Client: I want a minibinder for the low molecular weight protein-tyrosine-phosphatase of Vibrio taketomensis. What chemical problem does the site pose?

Consultant: It mixes leucines and tryptophans with charged and polar side chains, spread over helices, strands and loops. A binder has to cover the greasy parts without stranding polar groups away from water. Every structure and every effect on binding here is a computed judgment of a modelled interface, not a measurement.

Client: The target sequence is: MVESILIVCTANICRSPLAQVILADLLPNKQVLSAGVLVEDLALNKQGAANYCVSLAKRNGFDLSQHQAKPISKELIENADLILVMNHEQLEVVSKLASGARAKTLLFGQWIGQGDIFDPYGQDMLSFERCYKTLKKAAHSWQRRLA

The starting binder is: MKSKLDKAIDAMEKFLEHPGDDDFLYEQIDLLISVLEENGFSEEFKKDVREFSKEDPQYAYDYLKLLREII

Predicted starting complex, target first:
């Protein structure tokens, strides 16, 4: 059974923290964590969520004010039953970090016909709102498969 | 009732115990790919799954078990 889910994006400051809080709300009996594939490379360890993402979460009843960016690690991968990435590039990175990772890594957007979920960073609030709606739709599709 | 997926999982267990028949492996990979097609996976993803399953039969087995949990 899938009990532990790891959601991955690039920096762990917007897409994966939002996806994490949305999915955790939908699946209260499961552990939902998040991490970023470039957190260490970009020197973002413990960085808070992006301001637009904190604001969007708050507007929708979630609190990201305490989020700290976490680098992806072999331990996080090995502890997860399912790993959900935002795009194919991240899938390739995760697959190479630990033996057996590829077989439990899928796109977060797999069931909503989107494939890749774009990074809104550096864009306007409307772009972040579109990303949030996509993440919410994807999270509900996973709830239907995992609940 | 065993589904197509359950049959492929059982077959892959047997293959991993006694490997050496590529035709049998490719049959089970074809079953895996047909399950992905039935569930709307992209052609690109199906191509990748086929390639990695041929290179690593353990990947195919682990993937089948994951699919049993989510479809």
């Amino acid at each position: 059974m899938v009990e532990s889910i790891l959601i991955v994006c690039t920096a762990n400051i917007c897409r994966s923290p939002l996806a994490q809080v949305i999915l955790a709300d939908l699946l209260p009996n499961k552990q939902v964590l998040s991490a970023g594939v470039l957190v260490e490379d970009l020197a973002l360890n413990k960085q808070g969520a992006a301001n637009y993402c904190v604001s969007l979460a708050k507007r929708n009843g979630f609190d990201l004010s305490q989020h700290q960016a976490k680098p992806i690690s072999k331990e996080l991968i090995e502890n997860a039953d399912l790993i959900l990435v935002m795009n194919h590039e991240q899938l390739e990175v995760v697959s190479k970090l630990a033996s057996g990772a590829r077989a439990k890594t899928l796109l977060f957007g797999q069931w909503i016909g989107q494939g890749d979920i774009f990074d809104p960073y550096g864009q306007d609030m409307l772009s972040f709102e579109r990303c949030y709606k996509t993440l919410k739709k994807a999270a509900h599709s996973w709830q239907r498969r995992l609940a | 009732m065993k589904s197509k997926l359950d049959k492929a999982i059982d077959a892959m267990e047997k293959f991993l115990e006694h490997p050496g028949d590529d035709d049998f492996l490719y049959e089970q990979i074809d079953l895996l790919i047909s399950v992905l097609e039935e569930n709307g996976f992209s052609e690109e993803f199906k191509k990748d799954v086929r390639e990695f399953s041929k290179e690593d039969p353990q990947y195919a087995y682990d993937y089948l078990k994951l699919l049993r949990e989510i479809i």

How do they meet?

Consultant: The binder's loop residue F41 lies against target L106, Q110 and W111. On binder helix 3, F45 meets target L106, F52 meets R102, and D48 sits near the like-charged E92. On helix 4, Y59 touches target R102 and A103, Y63 touches A103 and L106, L66 touches L82, K104 and L106, E69 touches M1, and I70 touches W111 and W142. This design is the current lead, and each trial is built on and compared with the lead of the moment.

Client: What does F52K do in the first trial?

Consultant: Predicted affinity is lower. The lysine still touches target R102, while binder F45 gains target L91 and binder D48 forms a salt bridge with R102. Even so, trading a ring for a positive charge beside an arginine probably costs more than those contacts return.

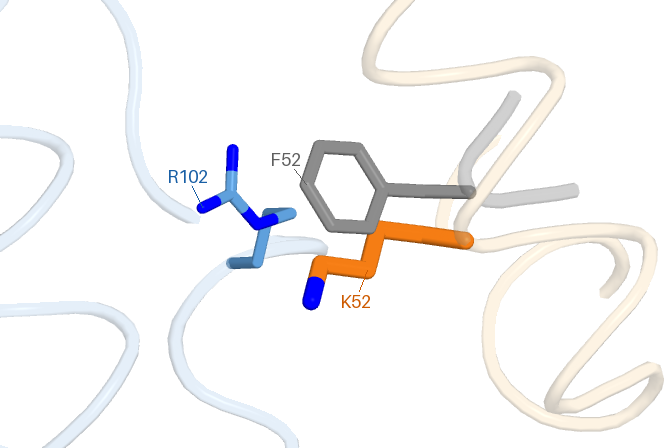
F52K beside target R102, with the old side chain gray, the new one orange and target residues blue. In every panel, a dashed line is a polar contact in that particular model; a bond that most other predictions lack is treated as absent in the text.

Client: What about L66Y+I70V?

Consultant: Predicted affinity is much lower, and no reliable binding pose emerges. Tyrosine may be too bulky for the space among target L82, K104 and L106, but the valine arrives with it, so this trial cannot assign blame.

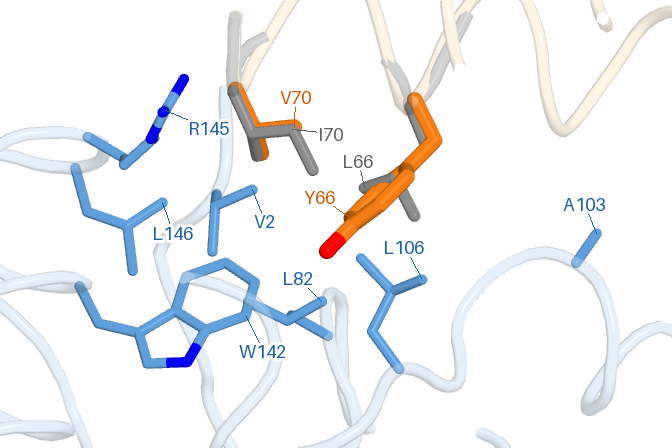
L66Y+I70V laid onto the earlier pose, near target L82, L106 and W142.

Client: And L66S?

Consultant: Again predicted affinity is far lower, with no dependable placement of the binder. A small polar serine cannot replace leucine's hydrophobic contact with target L82 and L106. With the tyrosine result, this suggests a spot suited to a medium-sized nonpolar side chain.

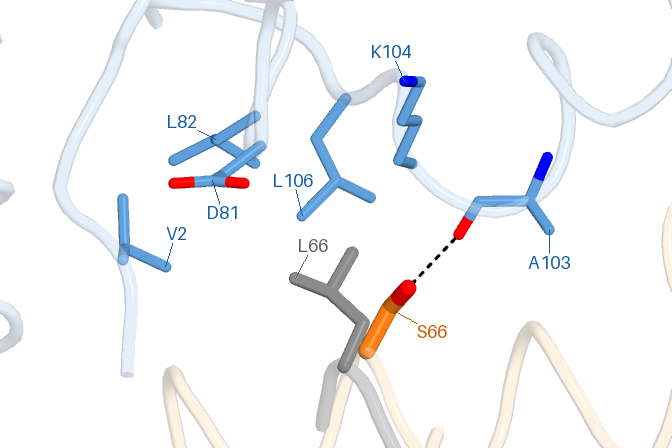
L66S with target L82, K104 and L106.

Client: How does F41L fare?

Consultant: It has lower predicted affinity. Leucine keeps target Q110 and W111 but loses L106, and binder I70 slips off W111. The smaller side chain seems unable to span the patch as the ring does.

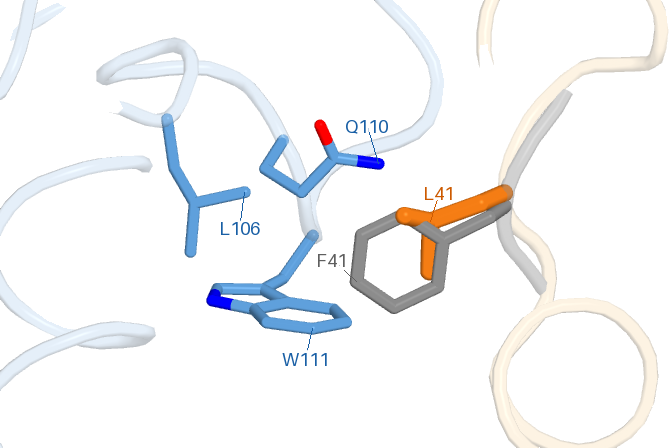
F41L with target L106, Q110 and W111.

Client: What happens with A11K+Y59M?

Consultant: Predicted affinity is about the same, so the current lead stays. Position 11, on binder helix 1, has no lasting target contact as either residue. M59 holds target A103 but lets go of R102, while binder E44 picks up target H88, which may offset the loss.

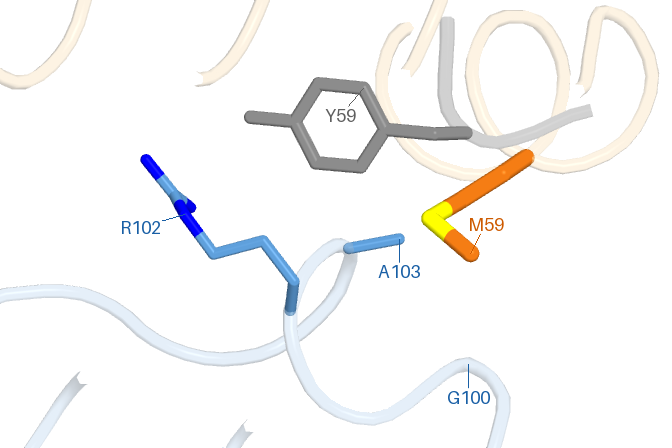
Y59M near target R102 and A103.

Client: Next is F41Y+F52I.

Consultant: Predicted affinity is much lower, and the modelled complex becomes too uncertain to read. One change adds a hydroxyl to the ring at target L106 and W111, and the other removes the ring at target R102. Either could be responsible.

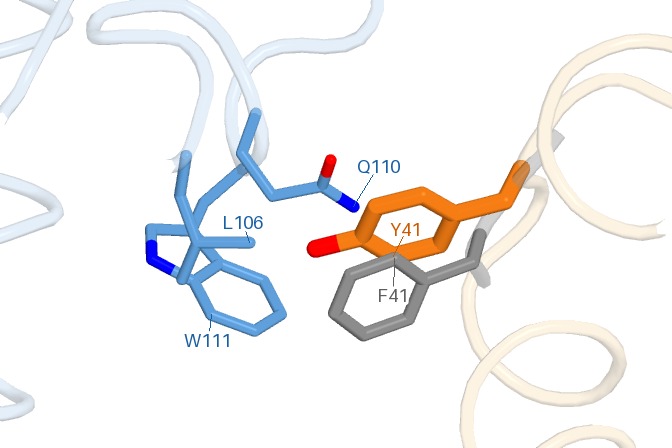
F41Y laid onto the earlier pose, beside target L106, Q110 and W111.

Client: What of E69D?

Consultant: Predicted affinity is essentially unchanged, and the change is not kept. Glutamate rests against target M1, whereas the shorter aspartate hydrogen-bonds to its backbone. At the end of the target chain, these look like an even trade.

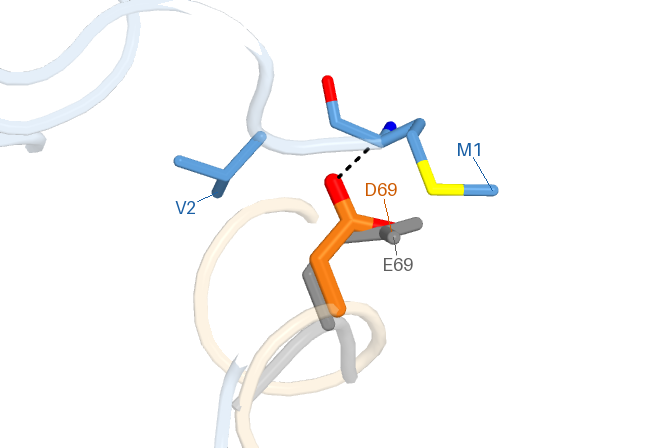
E69D beside target M1 and V2.

Client: And Y59F+I70V?

Consultant: Predicted affinity is higher, so this becomes the current lead. F59 keeps target R102 and A103 without needing a hydroxyl. V70 gives up target W111, keeps W142 and hydrogen-bonds through its backbone to R145, while binder F45 gains target L91. The credit belongs to the pair, though valine's acceptability here points to L66Y as the likelier problem earlier.

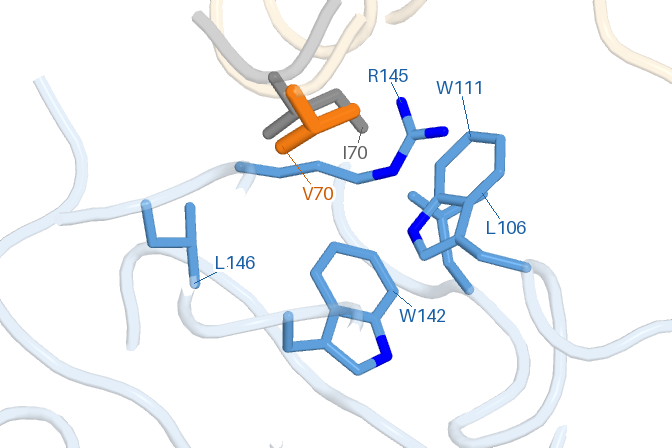
I70V among target W111, W142 and R145.

Client: What does F41Y do by itself?

Consultant: It leaves predicted affinity far lower, with no trustworthy pose. The only addition is a hydroxyl, which plausibly crowds the patch at target L106 and W111 or is buried without a partner. It could account for the F41Y+F52I result on its own.

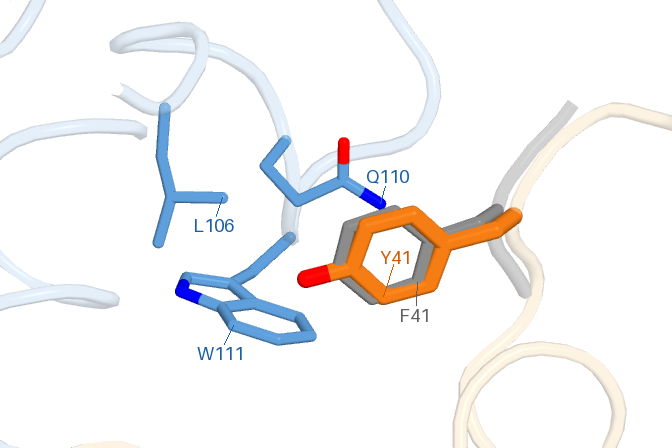
F41Y with target L106, Q110 and W111.

Client: How about Y63R?

Consultant: Predicted affinity is higher, and R63 joins the current lead. Tyrosine lies against target A103 and L106, whereas arginine keeps A103 and hydrogen-bonds to the backbone of R102, A103 and T105. Backbone carbonyls are good partners for its guanidinium group, which probably explains the gain despite nearby positive side chains. Elsewhere, binder E69 gains packing on target M1, and binder F45 loses target L91.

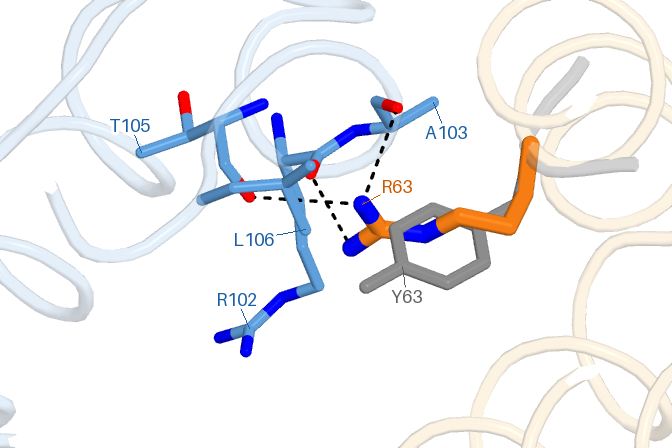
Y63R with target R102, A103, T105 and L106.

Client: Then F41Y+E69H?

Consultant: The pair has much lower predicted affinity. This time there is a pose, in which Y41 touches target Q110 and W111 but misses L106. H69 keeps the packing and backbone hydrogen bond at target M1 but loses V2. Given its showing alone, F41Y is the likelier cause.

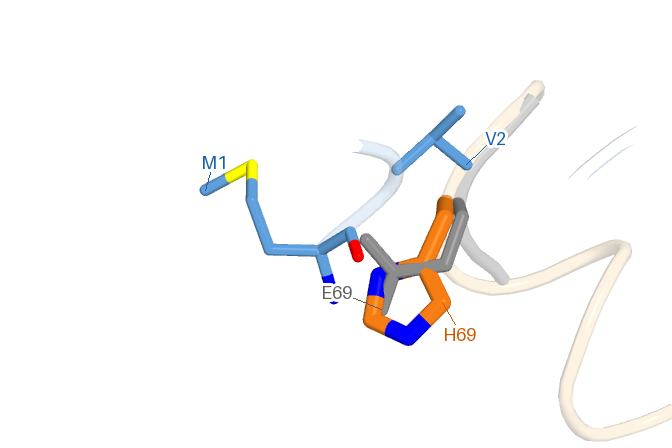
E69H beside target M1 and V2.

Client: What is the outcome for F45Y?

Consultant: Predicted affinity is far lower. Phenylalanine sits firmly on target L106, while tyrosine only grazes T105 and L106. As at binder position 41, a hydroxyl seems to keep the ring from settling on this nonpolar surface.

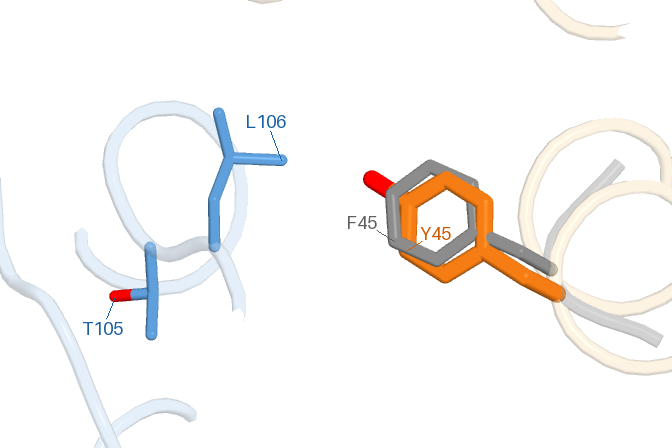
F45Y near target T105 and L106.

Client: And F59G+I71V?

Consultant: Predicted affinity is lower. Glycine loses target R102 and hardly reaches A103. Binder R63 loses its hydrogen bonds to target A103 and T105, and binder L66 loses target L106. At the binder's tip, V71 does settle onto target W111, which isoleucine only brushes. I suspect the glycine, which removes a ring and can loosen a helix, but the changes are not separated.

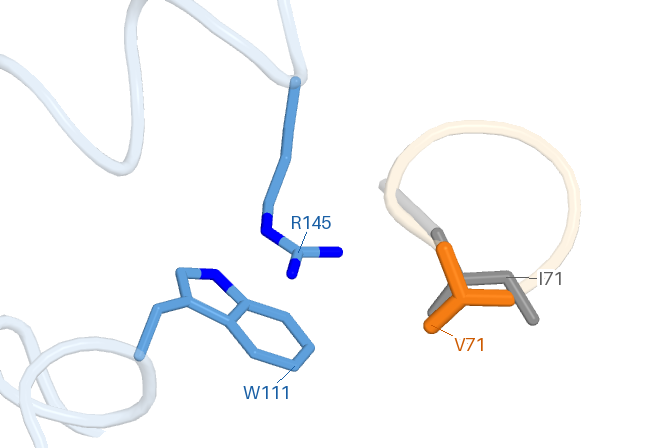
I71V near target W111 and R145.

Client: What follows from F45L+R63D?

Consultant: A much lower predicted affinity, and no credible pose. Leucine offers target L106 less surface than the ring does, and aspartate cannot donate arginine's hydrogen bonds to the target backbone. Both may contribute.

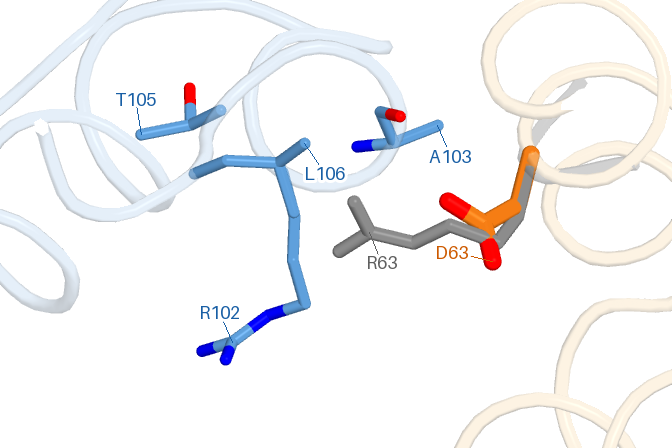
R63D laid onto the earlier pose, near target R102, A103 and T105.

Client: How does N39F+F41W turn out?

Consultant: Predicted affinity is far lower. F39, on binder helix 2, rests on target W111, which asparagine only skims. W41 keeps target Q110 and W111 and adds a hydrogen bond to Q110. But both W41 and binder F45 are now off target L106, so the added bulk may lift the binder from that leucine.

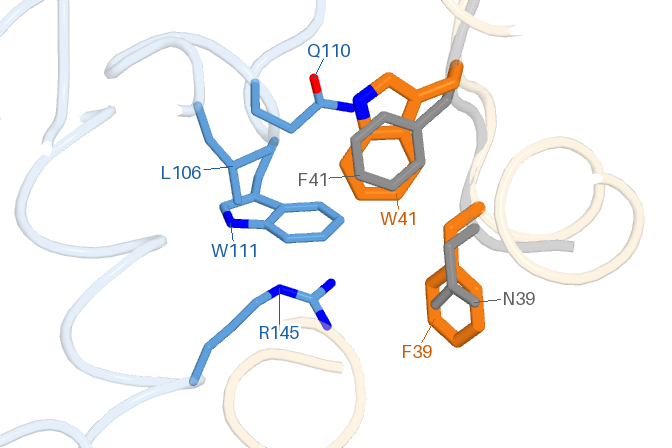
N39F+F41W with target L106, Q110, W111 and R145.

Client: What about G40P?

Consultant: Its predicted affinity is lower. The loop glycine scarcely meets target Q110, while proline makes a backbone hydrogen bond to it and touches W111. However, binder F41 loses target L106, perhaps because the rigid proline reshapes the loop that positions it.

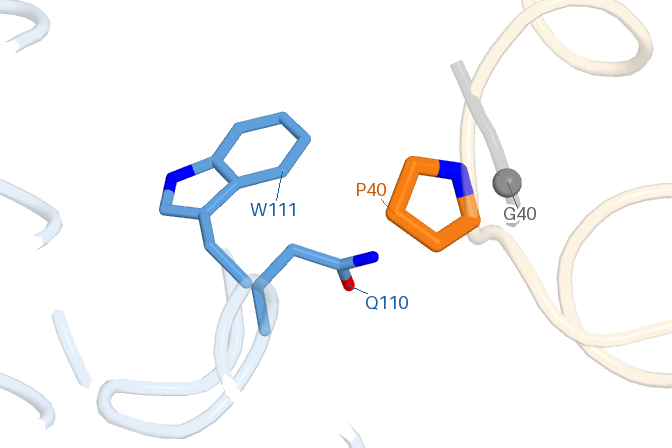
G40P beside target Q110 and W111.

Client: And F41M?

Consultant: Predicted affinity is much lower. Methionine keeps target Q110 and W111 but loses L106, and a salt bridge from binder D48 to target R102 does not compensate. A flexible chain apparently cannot stand in for the flat ring, though the contacts do not explain why it fares worse than leucine does in the earlier lead.

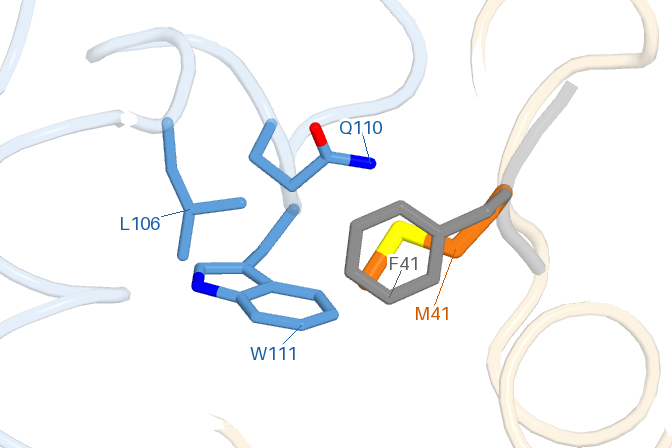
F41M with target L106, Q110 and W111.

Client: What does F59L give?

Consultant: Lower predicted affinity. Leucine still touches target R102 and A103, and binder E44, F45 and D48 gain contacts with target H88, L91 and R102 respectively. Yet binder R63 loses all its hydrogen bonds to the target backbone. The ring may help position that arginine, which would fit the glycine result and the tolerance of methionine before R63 is present.

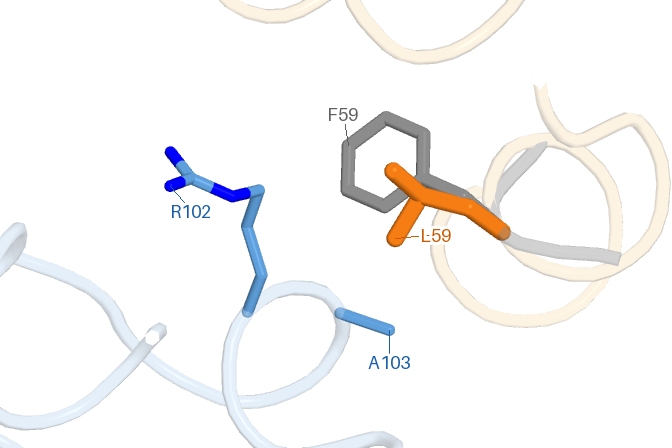
F59L beside target R102 and A103.

Client: And E44Y?

Consultant: Predicted affinity is higher, and the change is carried forward. This glutamate on binder helix 3 has no consistent target contact, but tyrosine lies against target H88 and L91 and hydrogen-bonds to E92. Binder F45 also gains target L91 and L107, and binder D48 packs against target R102. The ring probably extends the nonpolar interface, and here a tyrosine has a polar partner.

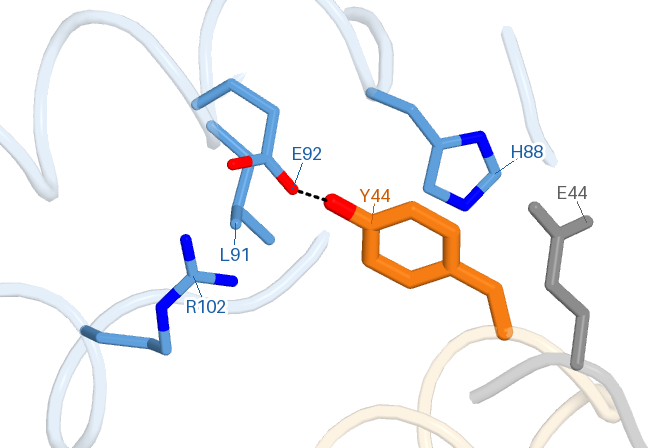
E44Y with target H88, L91, E92 and R102.

Client: Which design is best overall?

Consultant: The one carrying E44Y+Y59F+Y63R+I70V. Its predicted affinity is far higher than the starting binder's, and its modelled interface is confident. Its sequence is: MKSKLDKAIDAMEKFLEHPGDDDFLYEQIDLLISVLEENGFSEYFKKDVREFSKEDPQFAYDRLKLLREVI

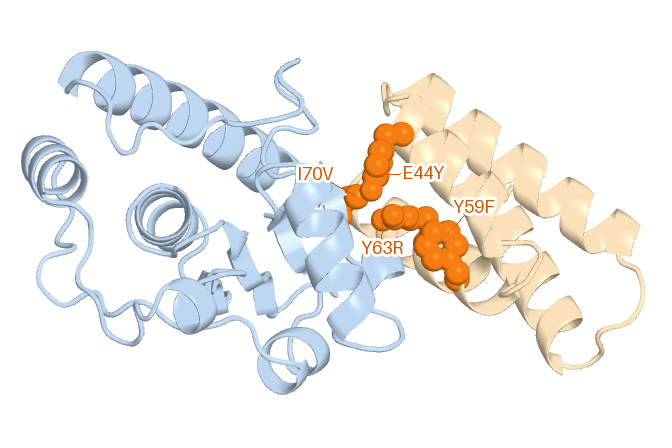
The final complex, with the target pale blue, the binder pale orange and side chains that differ from the start as orange spheres.

Client: So what does this target want from a binder?

Consultant: The predictions favor a hydrophobic center on target L106, covered by binder F41, F45 and L66. Phenylalanine is preferred at 41 and 45, and leucine at 66. Around that center, they favor phenylalanines at binder 52 and 59 against target R102, arginine at 63 bonding to the target backbone, and tyrosine at 44 reaching target H88, L91 and E92. Valine at binder 70 suits target W142, at least alongside F59, and position 69 accepts either acidic residue.

They disfavor tyrosine at binder 41 or 45, leucine or methionine at 41, serine at 66, lysine at 52, proline at 40, and shrinking 59 once R63 is in place. In these predictions, a new peripheral contact or salt bridge does not make up for loosening the hold on target L106 or giving up binder R63's hydrogen bonds.